The surface this nanobody covers is a mostly helical face of a DUF721 domain-containing protein from unclassified Candidatus Peregrinibacteria. Exposed aromatic and aliphatic side chains lie there among polar ones, with a strand at the edge of the site. All structures here are computer-generated, and effects on binding are predicted from them rather than measured.

Target sequence: MPFVPLSTLIPKTAAKYALKETLEASWVVYQCTQILNTDFPQLASSLQVSRYKNKILTIQTQTACVAQEIKLNQANFAKALKQKGIIVNKISLKIGSK

Starting nanobody: QVQLVESGGGLVQAGGSLRLSCAASGSISRINIMGWYRQAPGKQRELVAAIILDILEKYADSVKGRFTISRDNAKNTVYLQMNSLKPGDTAVYYCNLFEFLDGGTKNYWGQGTQVTVSS

Numbering runs sequentially along each chain and follows no antibody scheme. In the starting design, the binder's CDR2 covers target Leu23 and Trp27, with framework Leu47 also against Trp27. Binder Ile33, Tyr37, Asn96 and Phe98 gather around target Tyr30, while the binder's CDR3 also reaches target Ser26, Val29, Thr33 and Gln34. Every substitution is in the binder, and each variant is built on and compared with the current lead, initially the starting design.

Q: What does I52V, in CDR2, do to the design?

A: It gives a predicted gain. Ile52 packs against target Leu23 and Trp27, whereas valine, one carbon smaller, keeps only Leu23. The contacts do not explain the gain, though a smaller branched side chain may fit more easily here. This variant becomes the current lead.

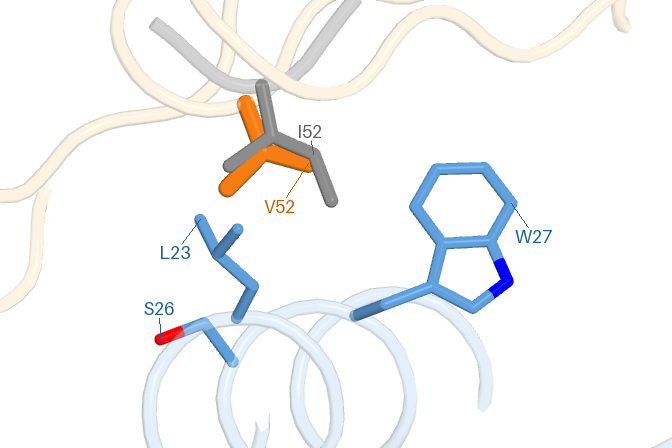
I52V beside target Leu23, Ser26 and Trp27, with the old side chain gray, the new one orange and target residues blue. Only one of the repeated predictions is pictured each time, with dashes for its possible hydrogen bonds; some don't hold up in repeat predictions, and the text doesn't count them.

Q: How does F98H/G103V, in CDR3, fare?

A: The predicted loss is large. Phe98 lies against target Tyr30 and Thr33, and Gly103 grazes target Gln48, but the variant has no reliable binding pose. Histidine's smaller, more polar ring may cover the tyrosine poorly, or valine may restrict the loop. Neither substitution is kept.

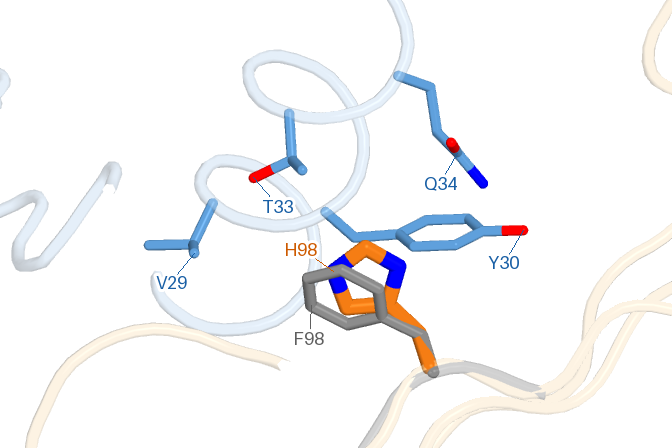
F98H laid onto the earlier pose, near target Val29, Tyr30, Thr33 and Gln34.

Q: What follows from A50L/L56V, both in CDR2?

A: A large predicted loss follows. In the current lead, Ala50 sits against target Trp27 and Leu56 against target Leu23, while the variant cannot be placed with confidence. Leucine may be too bulky for the space alanine fills, although the shortening at 56 could contribute. The pair is dropped.

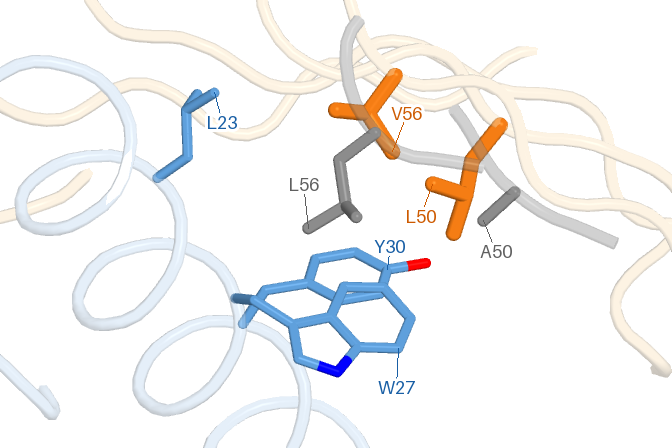
A50L/L56V with target Leu23, Trp27 and Tyr30.

Q: Staying in CDR2, what is the effect of D54G/K58R?

A: The pair brings a predicted gain. Position 54 has no lasting target contact as either residue, and Arg58 lies against target Trp27 as lysine does. Nearby, binder Val52 now reaches Trp27, and binder Leu53 adds target Ser26. Glycine may let the loop settle, and arginine's flat, charged tip may suit the indole ring, but their shares cannot be separated. Both pass into the current lead.

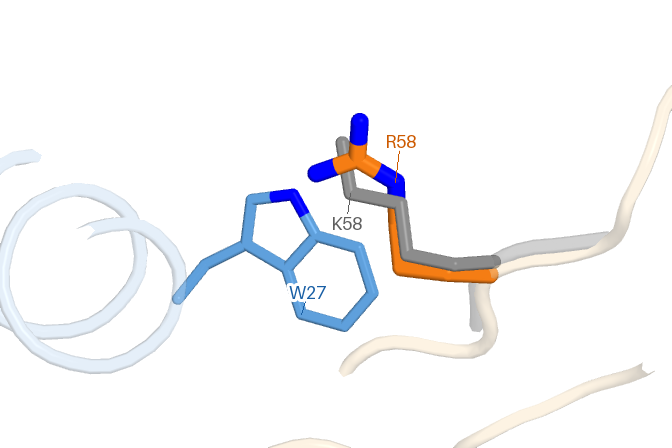
K58R next to target Trp27.

Q: How does the design respond to F100V in CDR3?

A: It suffers a large predicted loss. Phe100 covers target Ser26 and Val29, whereas valine makes no steady contact, and binder Leu53 also loses Ser26. This lone substitution suggests that the patch needs the reach and broad surface of a ring. Phe100 stays.

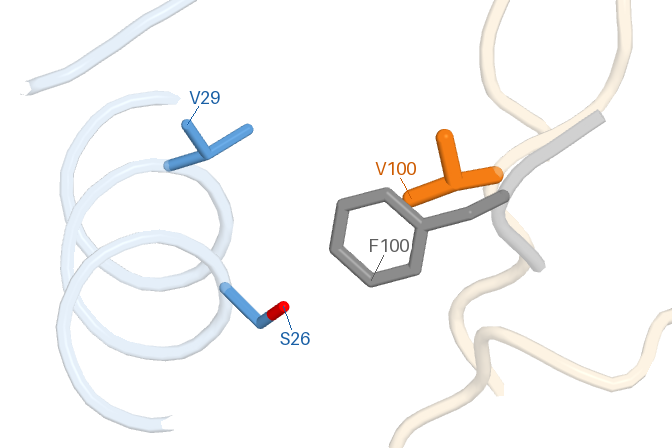
F100V with target Ser26 and Val29.

Q: What about N96T/F100W, also in CDR3?

A: This variant shows a large predicted loss. Asn96 hydrogen-bonds to target Tyr30 and Gln34, but threonine only brushes Tyr30. Trp100 retains phenylalanine's contacts with target Ser26 and Val29, yet the pose shifts and binder Leu53 leaves Ser26. The missing amide is a plausible cause, as is the larger ring. The current lead stands.

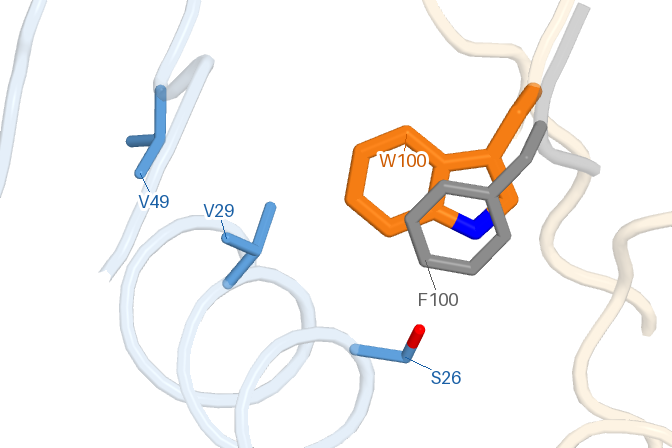
F100W among target Ser26, Val29 and Val49.

Q: What happens with L53I/R58V in CDR2?

A: The outcome is a large predicted loss. Leu53 meets target Leu23 and Ser26, while isoleucine exchanges Ser26 for Thr22. Val58 still touches target Trp27, which binder Ile33 now reaches too. Since packing persists, the cost may lie in the altered branching at 53 or in losing arginine's length and charge. Neither is carried forward.

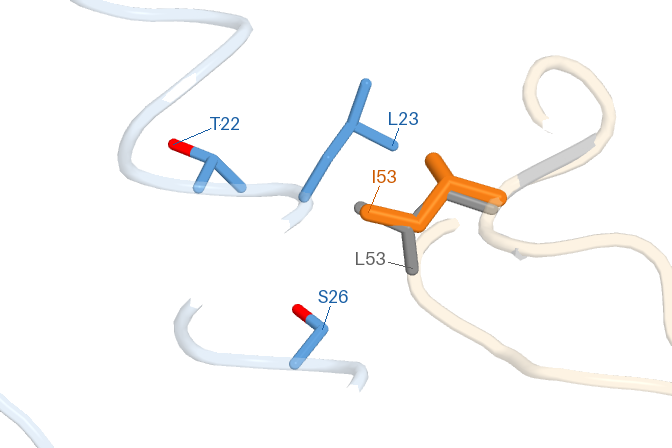
L53I with target Thr22, Leu23 and Ser26.

Q: What does A50Y do in CDR2?

A: It causes a large predicted loss. Alanine's methyl group rests against target Trp27, and with tyrosine there is no dependable pose. Together with the earlier leucine variant, this suggests that the target's ring leaves little room at 50. Alanine is retained.

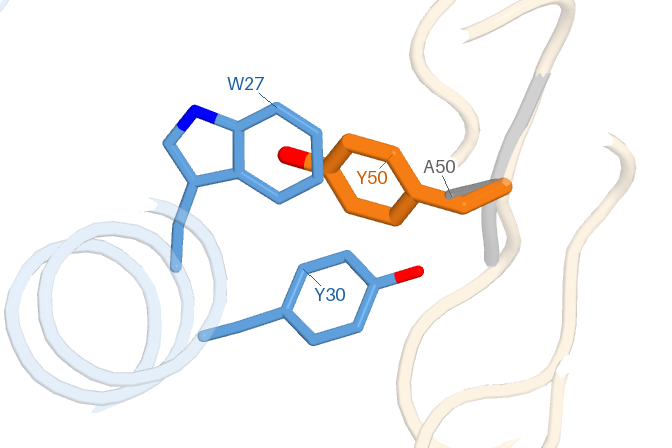
A50Y laid onto the earlier pose, beside target Trp27 and Tyr30.

Q: How does R58F/G104A, spanning CDR2 and CDR3, compare?

A: It comes out as a large predicted loss. Arg58 lies on target Trp27 and Gly104 skims target Gln48, but the variant's placement is uncertain. Phenylalanine, like valine earlier, lacks a flexible, positively charged side chain, which may matter beside the indole. Alanine could also constrain CDR3. Both are discarded.

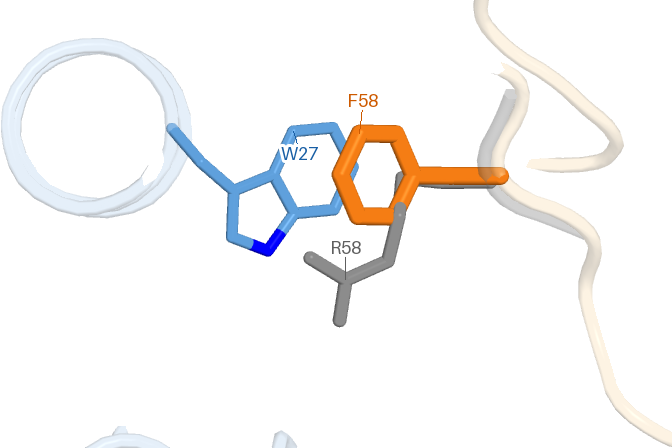
R58F laid onto the earlier pose, next to target Trp27.

Q: What results from L53E/G104E, one substitution in each of those loops?

A: A large loss is predicted. Leu53 packs against target Leu23 and Ser26, and Gly104 lightly touches target Gln48, while the variant yields no trustworthy pose. A carboxylate beside a leucine is probably costly because it must give up water, though Glu104 may share the blame. The current lead is unchanged.

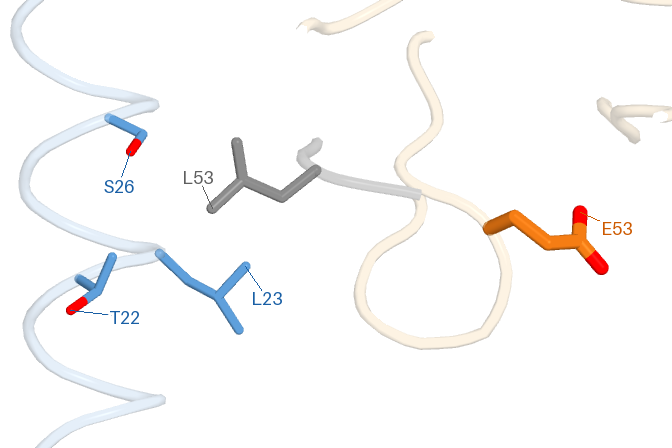
L53E laid onto the earlier pose, with target Thr22, Leu23 and Ser26.

Q: And L53D/G104N, at the same positions?

A: Here there is a predicted loss. Asp53 keeps leucine's contact with target Leu23 but loses Ser26. Asn104 packs against target Gln48, which glycine only grazes, and the backbone of binder Gly103 gains a hydrogen bond to it. These additions at the edge may not offset a short, charged residue at 53. The variant is set aside.

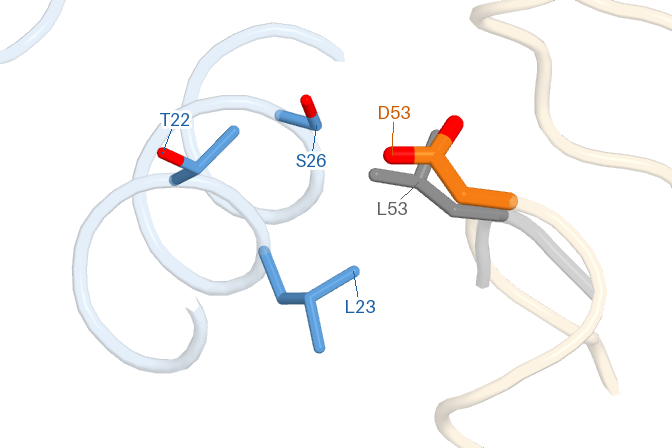
L53D near target Thr22, Leu23 and Ser26.

Q: What is the effect of G54D/T105S, in CDR2 and CDR3?

A: The two together give a predicted loss. Thr105 hydrogen-bonds to target Gln48, which serine scarcely reaches. Position 54 remains without steady contact, but binder Leu53 loses target Ser26. That contact first appears alongside Gly54, so glycine may help position its neighbor, although the lost hydrogen bond could also explain the result. Gly54 and Thr105 stay.

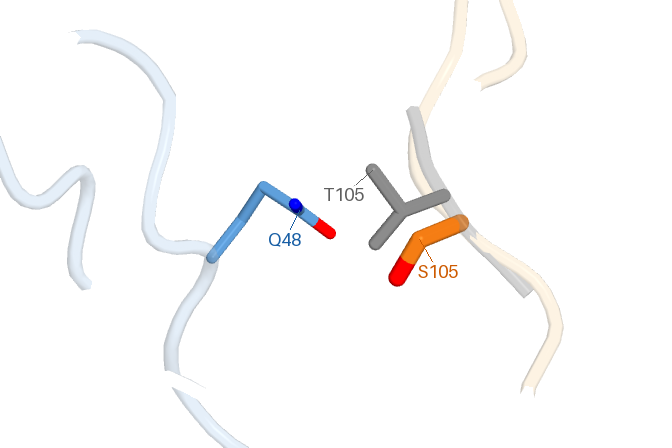
T105S beside target Gln48.

Q: How does L56P, in CDR2, turn out?

A: It produces a large predicted loss. Leu56 rests against target Leu23, and the proline variant has no well-defined pose. Proline restricts the backbone and removes its amide hydrogen, so it may distort this stretch of the binder. It is not kept.

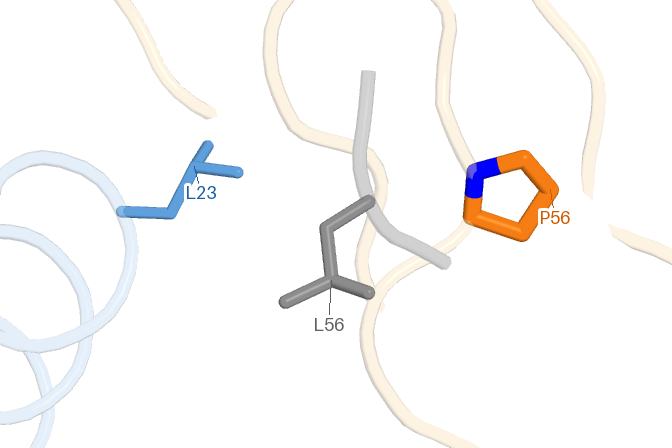
L56P laid onto the earlier pose, near target Leu23.

Q: What comes of I31N/L56T, in CDR1 and CDR2?

A: The result is a predicted gain. Neither Ile31 nor Asn31 contacts the target steadily, and Thr56 only brushes target Leu23, against which Leu56 packs. The contacts offer no explanation, though polar residues may suit these positions if they are partly exposed. Close packing at 56 appears dispensable. The variant becomes the current lead, with both substitutions.

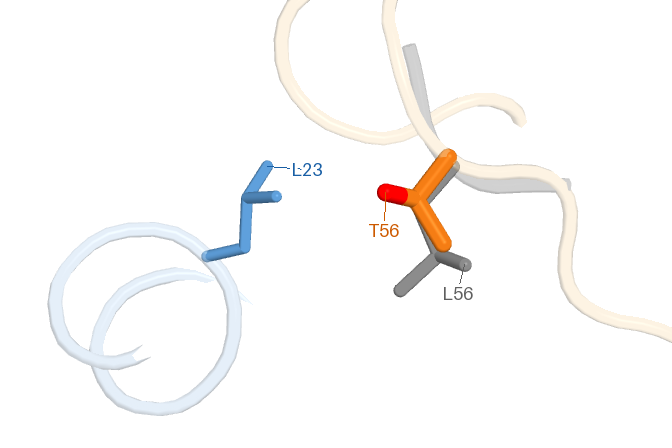
L56T next to target Leu23.

Q: What does N31V do in CDR1?

A: It leads to a large predicted loss. Asn31 has no steady target contact, yet valine leaves the pose unresolved. An effect on loop shape is possible, but earlier leads bear the chemically similar isoleucine, so no simple rule about hydrophobicity or branching fits. Asn31 remains.

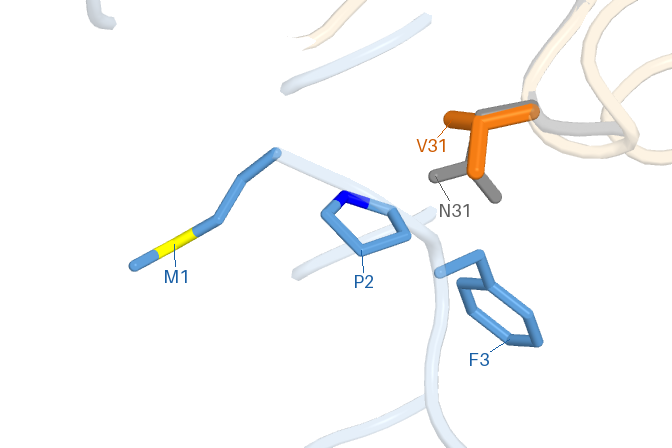
N31V laid onto the earlier pose, with target Met1, Pro2 and Phe3.

Q: How does N31A/T105E, in CDR1 and CDR3, fare?

A: The predicted loss is large. In the current lead, Asn31 makes no lasting contact and Thr105 only just reaches target Gln48, while the variant has no reliable pose. Such light contacts do not account for the result, which could stem from removing the amide or from adding a charge. Neither substitution is adopted.

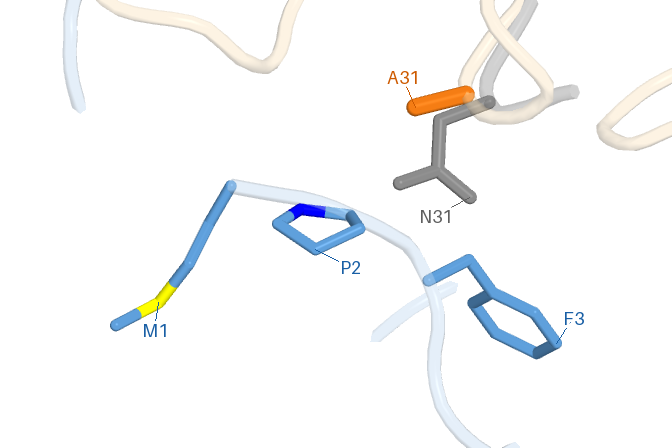
N31A laid onto the earlier pose, near target Met1, Pro2 and Phe3.

Q: What does N107L, in CDR3, change?

A: Predicted binding is essentially unchanged. Asn107 hydrogen-bonds to target Gln34, and leucine packs against it instead. Binder Tyr37 gains both packing and a hydrogen bond with Gln34, and binder Phe98 adds target Val29. These contacts may compensate for the lost amide. The current lead keeps Asn107.

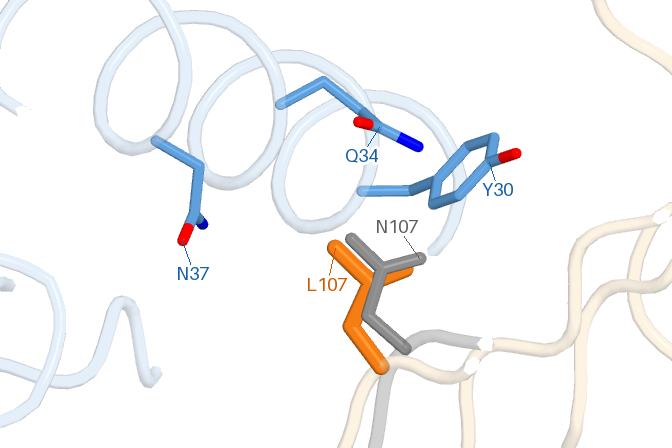
N107L with target Tyr30, Gln34 and Asn37.

The best design overall carries I31N/I52V/D54G/L56T/K58R. It shows a large predicted gain over the start, and its interface is modelled with confidence.

Final nanobody: QVQLVESGGGLVQAGGSLRLSCAASGSISRNNIMGWYRQAPGKQRELVAAIVLGITERYADSVKGRFTISRDNAKNTVYLQMNSLKPGDTAVYYCNLFEFLDGGTKNYWGQGTQVTVSS

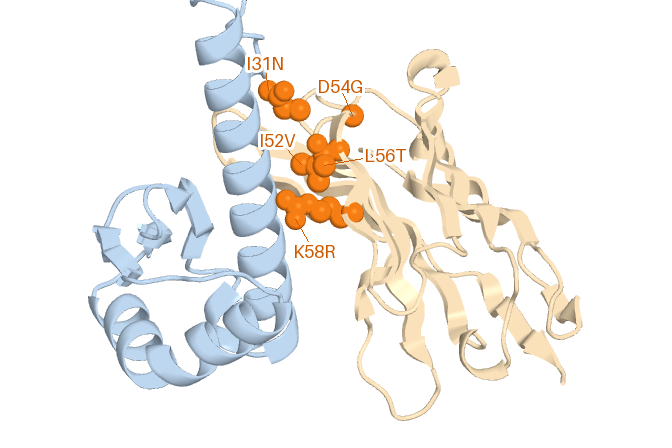
The final complex, with the target pale blue, the binder pale orange and side chains that differ from the start as orange spheres.

The predictions favor a binder that fits closely around the target's exposed Leu23, Trp27 and Tyr30. Target Leu23 is met by aliphatic side chains, binder Val52, Leu53 and Ile55. Target Trp27 is enclosed by binder Leu47, Val52, a small Ala50 and a long, positively charged Arg58. Target Tyr30 takes packing from binder Ile33 and Phe98 and hydrogen bonds from binder Tyr37 and Asn96, the latter also bonding to target Gln34. Binder Phe100 supplies the ring that covers target Ser26 and Val29. Around this core, the favored design has Asn31, Gly54 and Thr56, and its position 107 accepts asparagine or leucine.

The clearest things to avoid in the binder, according to the predictions, are a bulky ring at 50, proline at 56 and valine at 31 or 100. Paired substitutions also argue, less firmly, against acidic residues at 53, hydrophobic replacements for Arg58, and disturbing Asn96 or Phe98.